The starting design was a helical minibinder of 103 residues, and it had no reliably predicted position on its target, the human UPF0696 protein C11orf68. All structures and changes in binding described here were computed, not measured.

Target sequence: EDGFTAEHLAAEAMAADMDPWLVFDARTTPATELDAWLAKYPPSQVTRYGDPGSPNSEPVGWIAVYGQGYSPNSGDVQGLQAAWEALQTSGRPITPGTLRQLAITHHVLSGKWLMHLAPGFKLDHAWAGIARAVVEGQLQVAKVSPRAKEGGRQVICVYTDDFTDRLGVLEADSAIRAAGIKCLLTYKPDVYTYLGIYRANRWHLCPTLYESRFQLGGSARGSRVLDRANNVELT

Starting binder sequence: DPEELKDLLRKLLELIVRAAERALRAIKEGNPDEAKWLISEAESIASSLIELLDDEEIKRRAERALELLKEALRAIEAGDPKKAEEILREVIEEVRRLIEELK

Modelled complex:
Amino acid sequence: EDGFTAEHLAAEAMAADMDPWLVFDARTTPATELDAWLAKYPPSQVTRYGDPGSPNSEPVGWIAVYGQGYSPNSGDVQGLQAAWEALQTSGRPITPGTLRQLAITHHVLSGKWLMHLAPGFKLDHAWAGIARAVVEGQLQVAKVSPRAKEGGRQVICVYTDDFTDRLGVLEADSAIRAAGIKCLLTYKPDVYTYLGIYRANRWHLCPTLYESRFQLGGSARGSRVLDRANNVELT
Amino acid sequence: DPEELKDLLRKLLELIVRAAERALRAIKEGNPDEAKWLISEAESIASSLIELLDDEEIKRRAERALELLKEALRAIEAGDPKKAEEILREVIEEVRRLIEELK
């Protein structure tokens, strides 16, 4: 009856992945051009489908910045998905450790810090800070969603290359805070995304591995980070 | 709901066409990495579509389109963009016929 809502959302996500992206690629573009690019394409003004009056005339799926060290490697996603299907029919327990091992075995190790902001100055300012951190080498890759026609919050994704490298994930959090970002951050390994595991799932898995909360004056990092899987503060 | 399924199937077929058309443009613009990405996305969509199909003839045709996408990817990897273009045009034509049959 209404069992296709998730499939429609997946189709919209696929469309965004396949539509053109607006990319600043530090590997091929001088850093001195970044501020002009940011001024031309603020995420609160870049529209999903090229609305009249926006800086883009064609659909834009994502706005992205690639750092000097960006090396795309999504790992063995196809093998991961096949192993996941086999595991579900095997009768073996499915736990966070199970997902971690699948990700390691298939080299699907990337993950991302997420922040959700309403369109406007706060979003554009946060994105600019993140983009500069990527170009300066403190972060590797980030993307931000364009403005939807009906509005609503947009998302900034800041990627890390290995969610099992806790230090690297925390260093990315610190770099985000150093860019002046004070909102709640949540961290989701890409393995959960590739397997379609969301907050409401039948295995009671928590796809949010970490939460980061801004903290004035209390931490050298500028944040308090909680490990959601083990309910342990890391900072 | 049969009408919701039909709409979903049509949407997925249209995404395959869109990805293949963009892959053709990427090949013509000398961007083989972008073309490979787009073809891989189309393969994923085709695989998902096939799992939803009941009609055996339509399913067989969708499976043929998936195999053509794999051949196009291999052609790009082999440095034969002209062959990849020919294959992608065939995919687009076949998938458009499927879209019409679902209306």
């Amino acid at each position: 009856e209404d069992g296709f809502t998730a499939e429609h959302l997946a189709a919209e996500a696929m469309a965004a992945d396949m539509d053109p992206w607006l990319v600043f690629d530090a590997r091929t573009t001088p850093a001195t051009e970044l501020d002009a690019w940011l001024a031309k394409y603020p995420p609160s003004q870049v529209t999903r489908y090229g609305d009249p009056g926006s800086p883009n005339s064609e659909p834009v799926g994502w706005i992205a910045v690639y750092g000097q060290g960006y090396s795309p490697n999504s790992g063995d996603v196809q093998g991961l998905q096949a192993a996941w299907e086999a595991l579900q029919t095997s009768g073996r327990p499915i736990t966070p450790g199970t997902l971690r091992q699948l990700a390691i075995t298939h080299h699907v190790l990337s993950g991302k810090w997420l922040m959700h902001l309403a369109p406007g100055f706060k979003l554009d300012h946060a994105w600019a800070g993140i983009a500069r951190a990527v170009v300066e080498g403190q972060l590797q890759v980030a993307k931000v969603s364009p403005r939807a026609k009906e509005g609503g919050r947009q998302v900034i994704c800041v990627y890390t290359d290995d969610f099992t490298d806790r230090l690297g994930v925390l260093e990315a959090d610190s770099a985000i805070r150093a860019a002046g970002i004070k909102c709640l951050l949540t961290y989701k390994p890409d393995v959960y995304t590739y397997l379609g595991i969301y907050r409401a799932n039948r295995w009671h898995l928590c796809p949010t591995l970490y939460e980061s909360r801004f903290q004035l004056g209390g931490s050298a990092r500028g944040s308090r980070v909680l490990d959601r899987a083990n309910n342990v503060e890391l900072t | 709901d049969p009408e919701e399924l039909k709409d979903l199937l049509r949407k997925l077929l249209e995404l395959i066409v869109r990805a293949a058309e963009r892959a053709l443009r990427a090949i013509k613009e000398g961007n083989p990495d972008e073309a490979k990405w787009l073809i891989s996305e189309a393969e994923s969509i085709a695989s998902s579509l096939i799992e939803l199909l009941d009609d055996e003839e339509i399913k067989r045709r969708a499976e043929r389109a998936l195999e053509l996408l794999k051949e196009a990817l291999r052609a790009i990897e082999a440095g034969d963009p002209k062959k990849a273009e020919e294959i992608l045009r065939e995919v687009i034509e076949e998938v458009r016929r499927l879209i019409e049959e679902l209306k």

Each trial made replacements in the reference, the best binder up to that point. Residues belong to the binder unless identified as the target's.

Trial 1 made S40->I/E43->R in helix 2, where the uncertain starting pose left the old contacts unknown. The affinity prediction was a large improvement, and this variant became the reference. I40 rested on target V77 and Q78, and its backbone hydrogen-bonded to target Q81. R43 lay against target Q81 and formed a salt bridge with target E85. A nonpolar surface and a complementary charge probably helped seat the helix, though neither was tested alone.

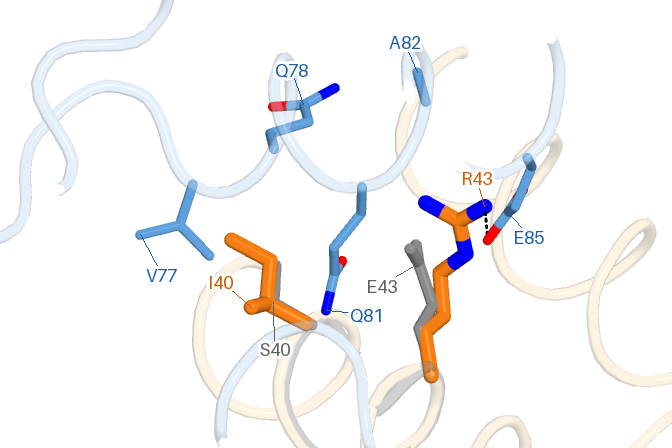
S40->I/E43->R near target V77, Q78, Q81 and E85, with the old binder laid onto the new pose (old side chains gray, new ones orange, target residues blue). Throughout, dashed lines are the polar contacts of just the one model drawn; the text goes by what most predictions agree on, which may be fewer bonds.

Trial 2 made S44->I/S47->Y in the same helix. S44 had touched target Y194 and hydrogen-bonded to the backbone of target T193, while S47 only grazed target L195 and G196. Predicted binding resembled that of the reference, which stayed in place. I44 kept the packing but could not make the hydrogen bond. Y47 spread across target Q81, W84, E85 and L195, hydrogen-bonding to the target's E85 and Q81 backbone. Losses may have offset these gains.

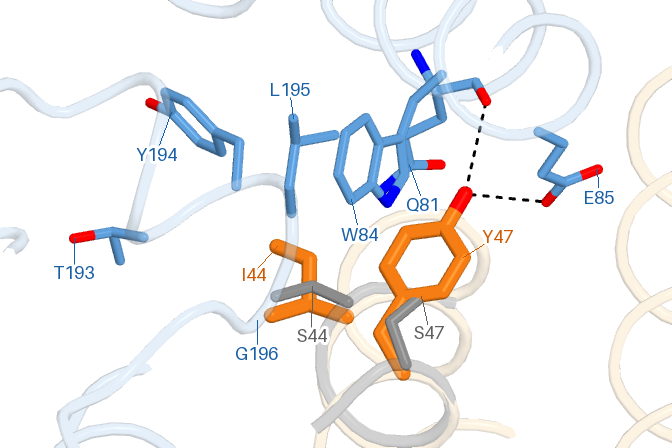
S44->I/S47->Y beside target Q81, W84, E85 and T193 through G196.

Trial 3 made L5->M/I45->L/E77->Y, in helices 1, 2 and 3 respectively. L5 had touched target F4, I45 had touched target M14, and E77 had hydrogen-bonded to target Q78. Carrying these replacements, the binder was predicted to bind far worse, and they were dropped. Each new residue kept its predecessor's partner, so the contacts neither explained the decline nor singled out a cause.

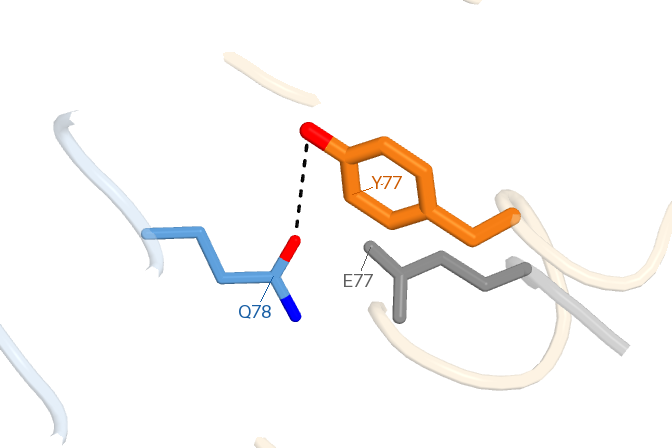
E77->Y next to target Q78.

Trial 4 made S48->I in helix 2, where serine had met the target's loop residues G196 and Y198. Here predicted binding held, leaving the reference unchanged. I48 kept both partners and reached target M14, but L15 lost touch with that methionine, perhaps making an even trade.

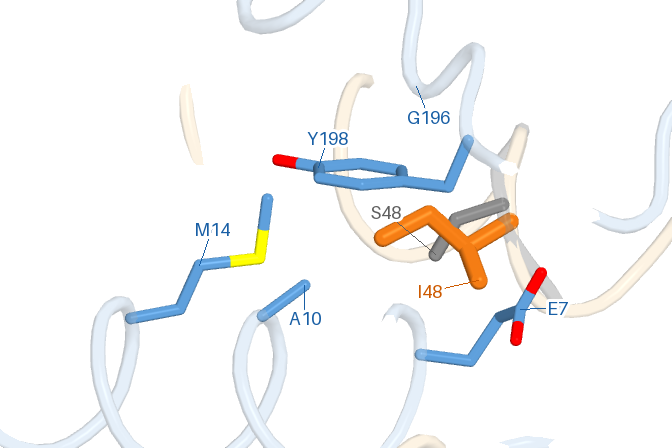
S48->I among target E7, A10, M14, G196 and Y198.

Trial 5 made E41->K/S44->I/S47->Y/A78->E. E41, in helix 2, had sat near the like charge of target D17. The serines had bordered target T193 through G196, and A78, in helix 3, had no lasting contact. Incorporating the set was not expected to alter affinity, and it was not kept. K41 formed a salt bridge with target D17 and touched target M18, I44 and Y47 behaved as in trial 2, and E78 found no partner. The contacts did not explain why better-matched charges brought no gain.

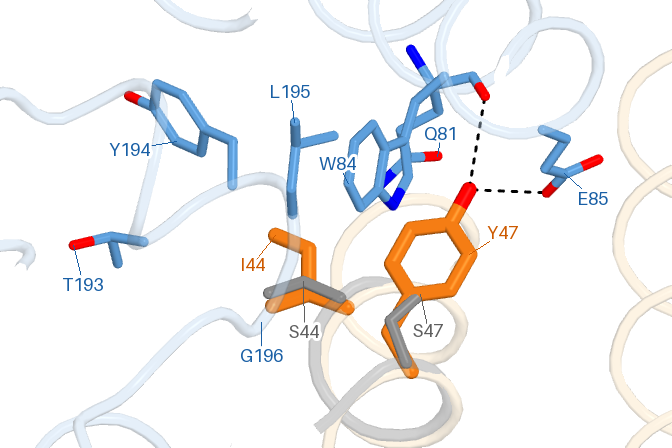
S47->Y/S44->I near target Q81, W84, E85, Y194 and L195.

Trial 6 made E41->K/S44->I/S47->Y, replacing the same acid near target D17 and the same serines while leaving A78 alone. The takeaway was that computed binding held steady, so the reference stood. K41 again paired with target D17, and both K41 and I44 reached target M14. A78->E had therefore probably not been hiding a benefit.

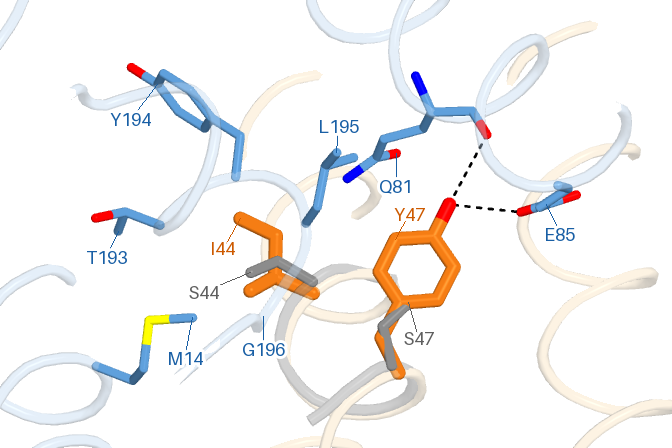
S44->I/S47->Y with target M14, Q81, E85 and Y194.

Trial 7 made S47->Y/S48->I, replacing the serines beside target L195, G196 and Y198. The affinity prediction was an improvement, and the pair entered the reference. Y47 repeated its packing and hydrogen bonds from trial 2, while I48 touched target E7, M14, G196 and Y198. S44 exchanged its hydrogen bond to target T193 for one to target Q81. Tyrosine's ring and hydroxyl plausibly suited this partly nonpolar, partly polar patch. Since I48 alone and Y47 in other combinations had brought no gain, the neighbors may have worked together, although retaining S44 could also have mattered.

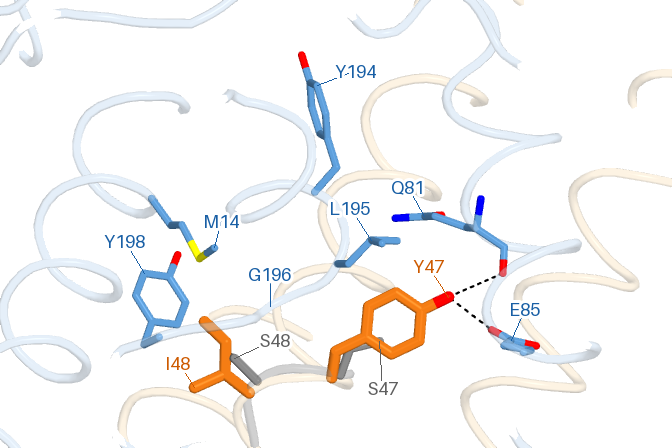
S47->Y/S48->I facing target M14, Q81, E85, L195, G196 and Y198.

Trial 8 made E41->K/S44->I/L73->K. E41 still lay near target D17, S44 hydrogen-bonded to the target's Q81 and Y194 backbone, and L73, in helix 3, touched target Q78. Modelled binding resembled that of the reference, and the variant was set aside. K41 formed its salt bridge, I44 lay against target M14 and Y194, and K73 stayed on target Q78. Losing the serine's hydrogen bonds and some contacts of Y47 and I48 may have cancelled any benefit.

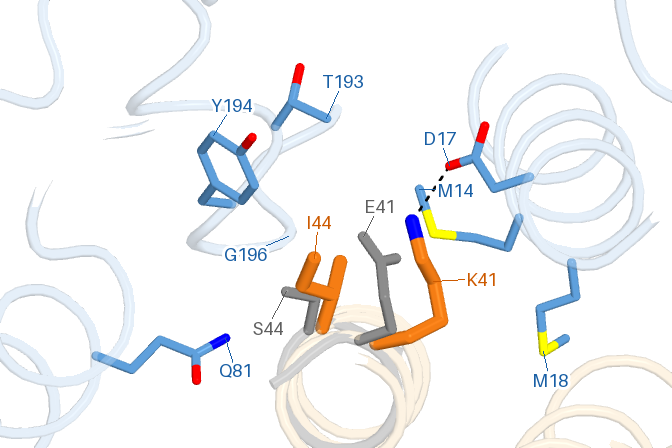
S44->I/E41->K near target M14, D17, M18, Q81 and Y194.

Trial 9 made L5->V/E41->K/S44->I. L5 had rested on target F4, and E41 and S44 had the partners just described. Carrying this set, the binder was predicted to bind slightly better, and it became the reference. V5 stayed on target F4, K41 paired with target D17 while lying along target M14 and M18, and I44 met target M14 and Y194. Elsewhere, R22 gained a salt bridge with target D19. Lysine's hydrocarbon stem and charged tip plausibly suited an acid flanked by methionines. However, K41 and I44 had brought no gain in earlier combinations, so the small advantage had no clear source.

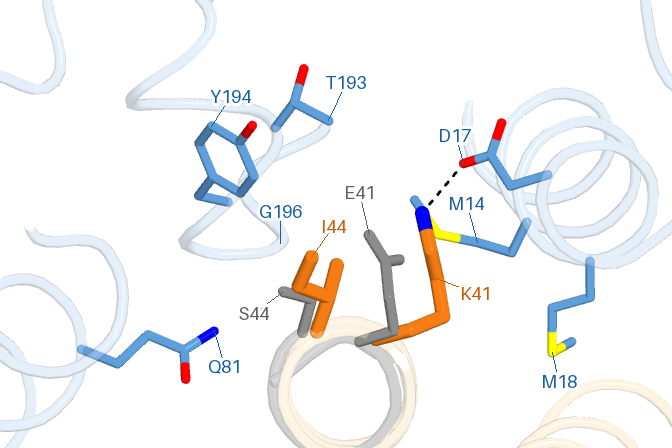
S44->I/E41->K alongside target M14, D17, M18 and Y194.

Trial 10 made A62->V/A78->E/L102->E, at positions in helices 3 and 4 that had no persistent contact with the target. For this set, predicted binding held, and the reference was retained. The new side chains also stayed clear of the target, which probably explained the lack of effect.

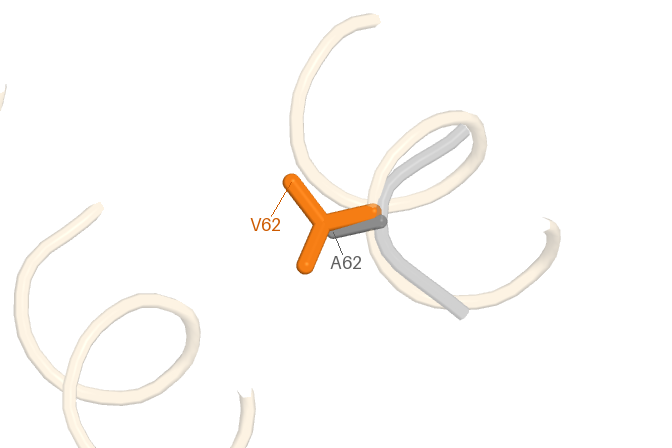
A62->V, with no target residue close enough to draw.

Trial 11 made V5->L/A62->V/L66->Q. V5 had touched target F4, A62 had no regular partner, and L66, in helix 3, only brushed target E85. Incorporating these replacements left expected affinity about the same, and none was kept. L5 met target F4, V62 stayed off the interface, and Q66 remained at its edge. This suggested that valine was not essential at position 5.

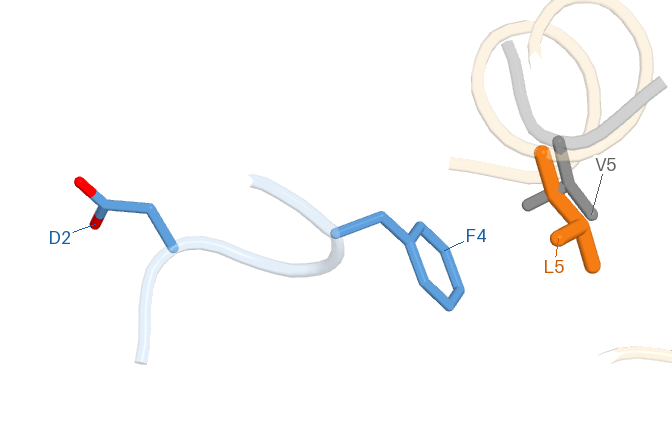
V5->L beside target D2 and F4.

Trial 12 made V5->L/A78->E/L102->E, where only V5, against target F4, had made steady contact. The takeaway was no real change in computed binding, so the reference remained. Leucine took over the valine's contact, and neither glutamate engaged the target. Added negative charge seemed tolerable away from the interface.

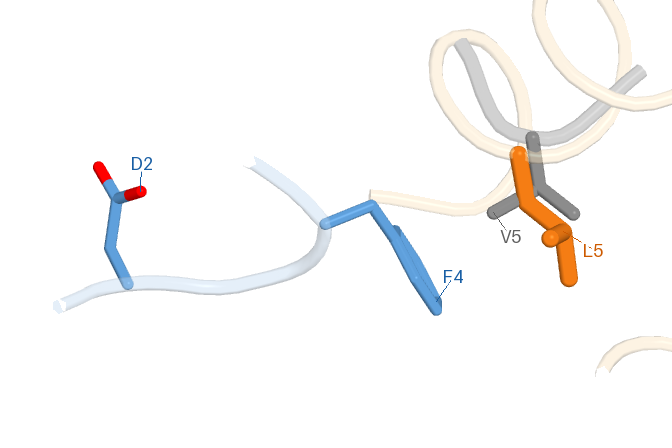
V5->L with target D2 and F4 nearby.

Trial 13 made R18->V/I44->F. R18, in helix 1, had lain against target M18 and formed a salt bridge with target D19, while I44 had touched target M14 and Y194. The affinity prediction was a large decline, and the variant was discarded. V18 still touched target M18 but could not form the salt bridge, and F44 kept the isoleucine's partners. The lost charge pair, a poor fit of the bulkier ring, or both could have been responsible.

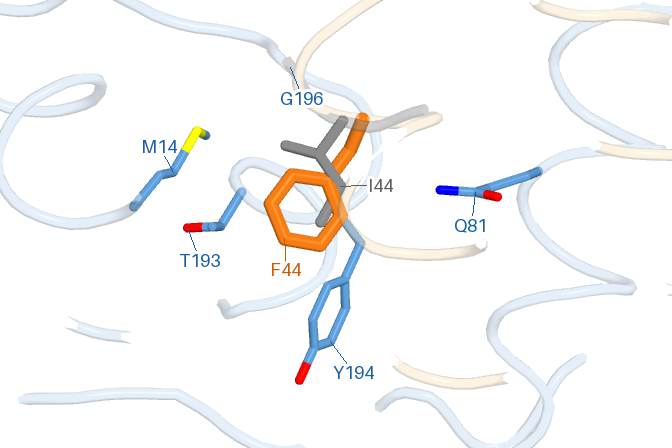
I44->F among target M14, Q81, T193, Y194 and G196.

Trial 14 made V5->L/R10->E/A62->I. V5 had rested on target F4, whereas R10, in helix 1, and A62 had no lasting partners. Predicted binding resembled that of the reference, which was kept. L5 again met target F4, and E10 and I62 stayed off the interface, probably why even a charge reversal mattered little.

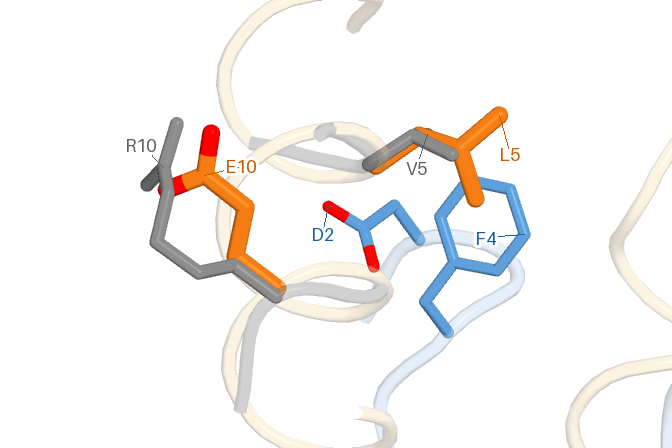
V5->L/R10->E, shown with target D2 and F4.

The best design overall came from trial 9 and carried L5->V/S40->I/E41->K/E43->R/S44->I/S47->Y/S48->I. It had a confidently modelled interface and was predicted to bind far better than the start.

Final binder sequence: DPEEVKDLLRKLLELIVRAAERALRAIKEGNPDEAKWLIIKARIIAYILIELLDDEEIKRRAERALELLKEALRAIEAGDPKKAEEILREVIEEVRRLIEELK

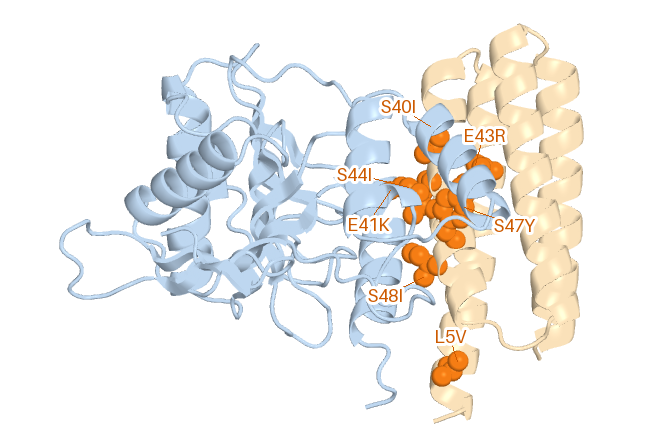
The final complex, with the target pale blue, the binder pale orange and side chains that differ from the start as orange spheres.

The predictions favored an interface centered on helix 2. The largest gain came with nonpolar I40 and positive R43 together, although only R43, facing target Q81 and E85, kept steady contacts in the final model. Next came the pairing of a hydrogen-bonding aromatic at 47, against target Q81, W84, E85 and L195, with a branched nonpolar residue at 48, against target G196 and Y198. Support was weaker for lysine at 41 opposite target D17 and isoleucine at 44 against target M14 and Y194. On helix 1, R18 and R22 complemented target D19, and either valine or leucine at 5 suited target F4.

The predictions argued against R18->V/I44->F and L5->M/I45->L/E77->Y, each as a set, and showed no gain from changes away from the interface. Overall, they favored positive charges opposite the target's D17, D19 and E85, with nonpolar packing around its M14 and M18.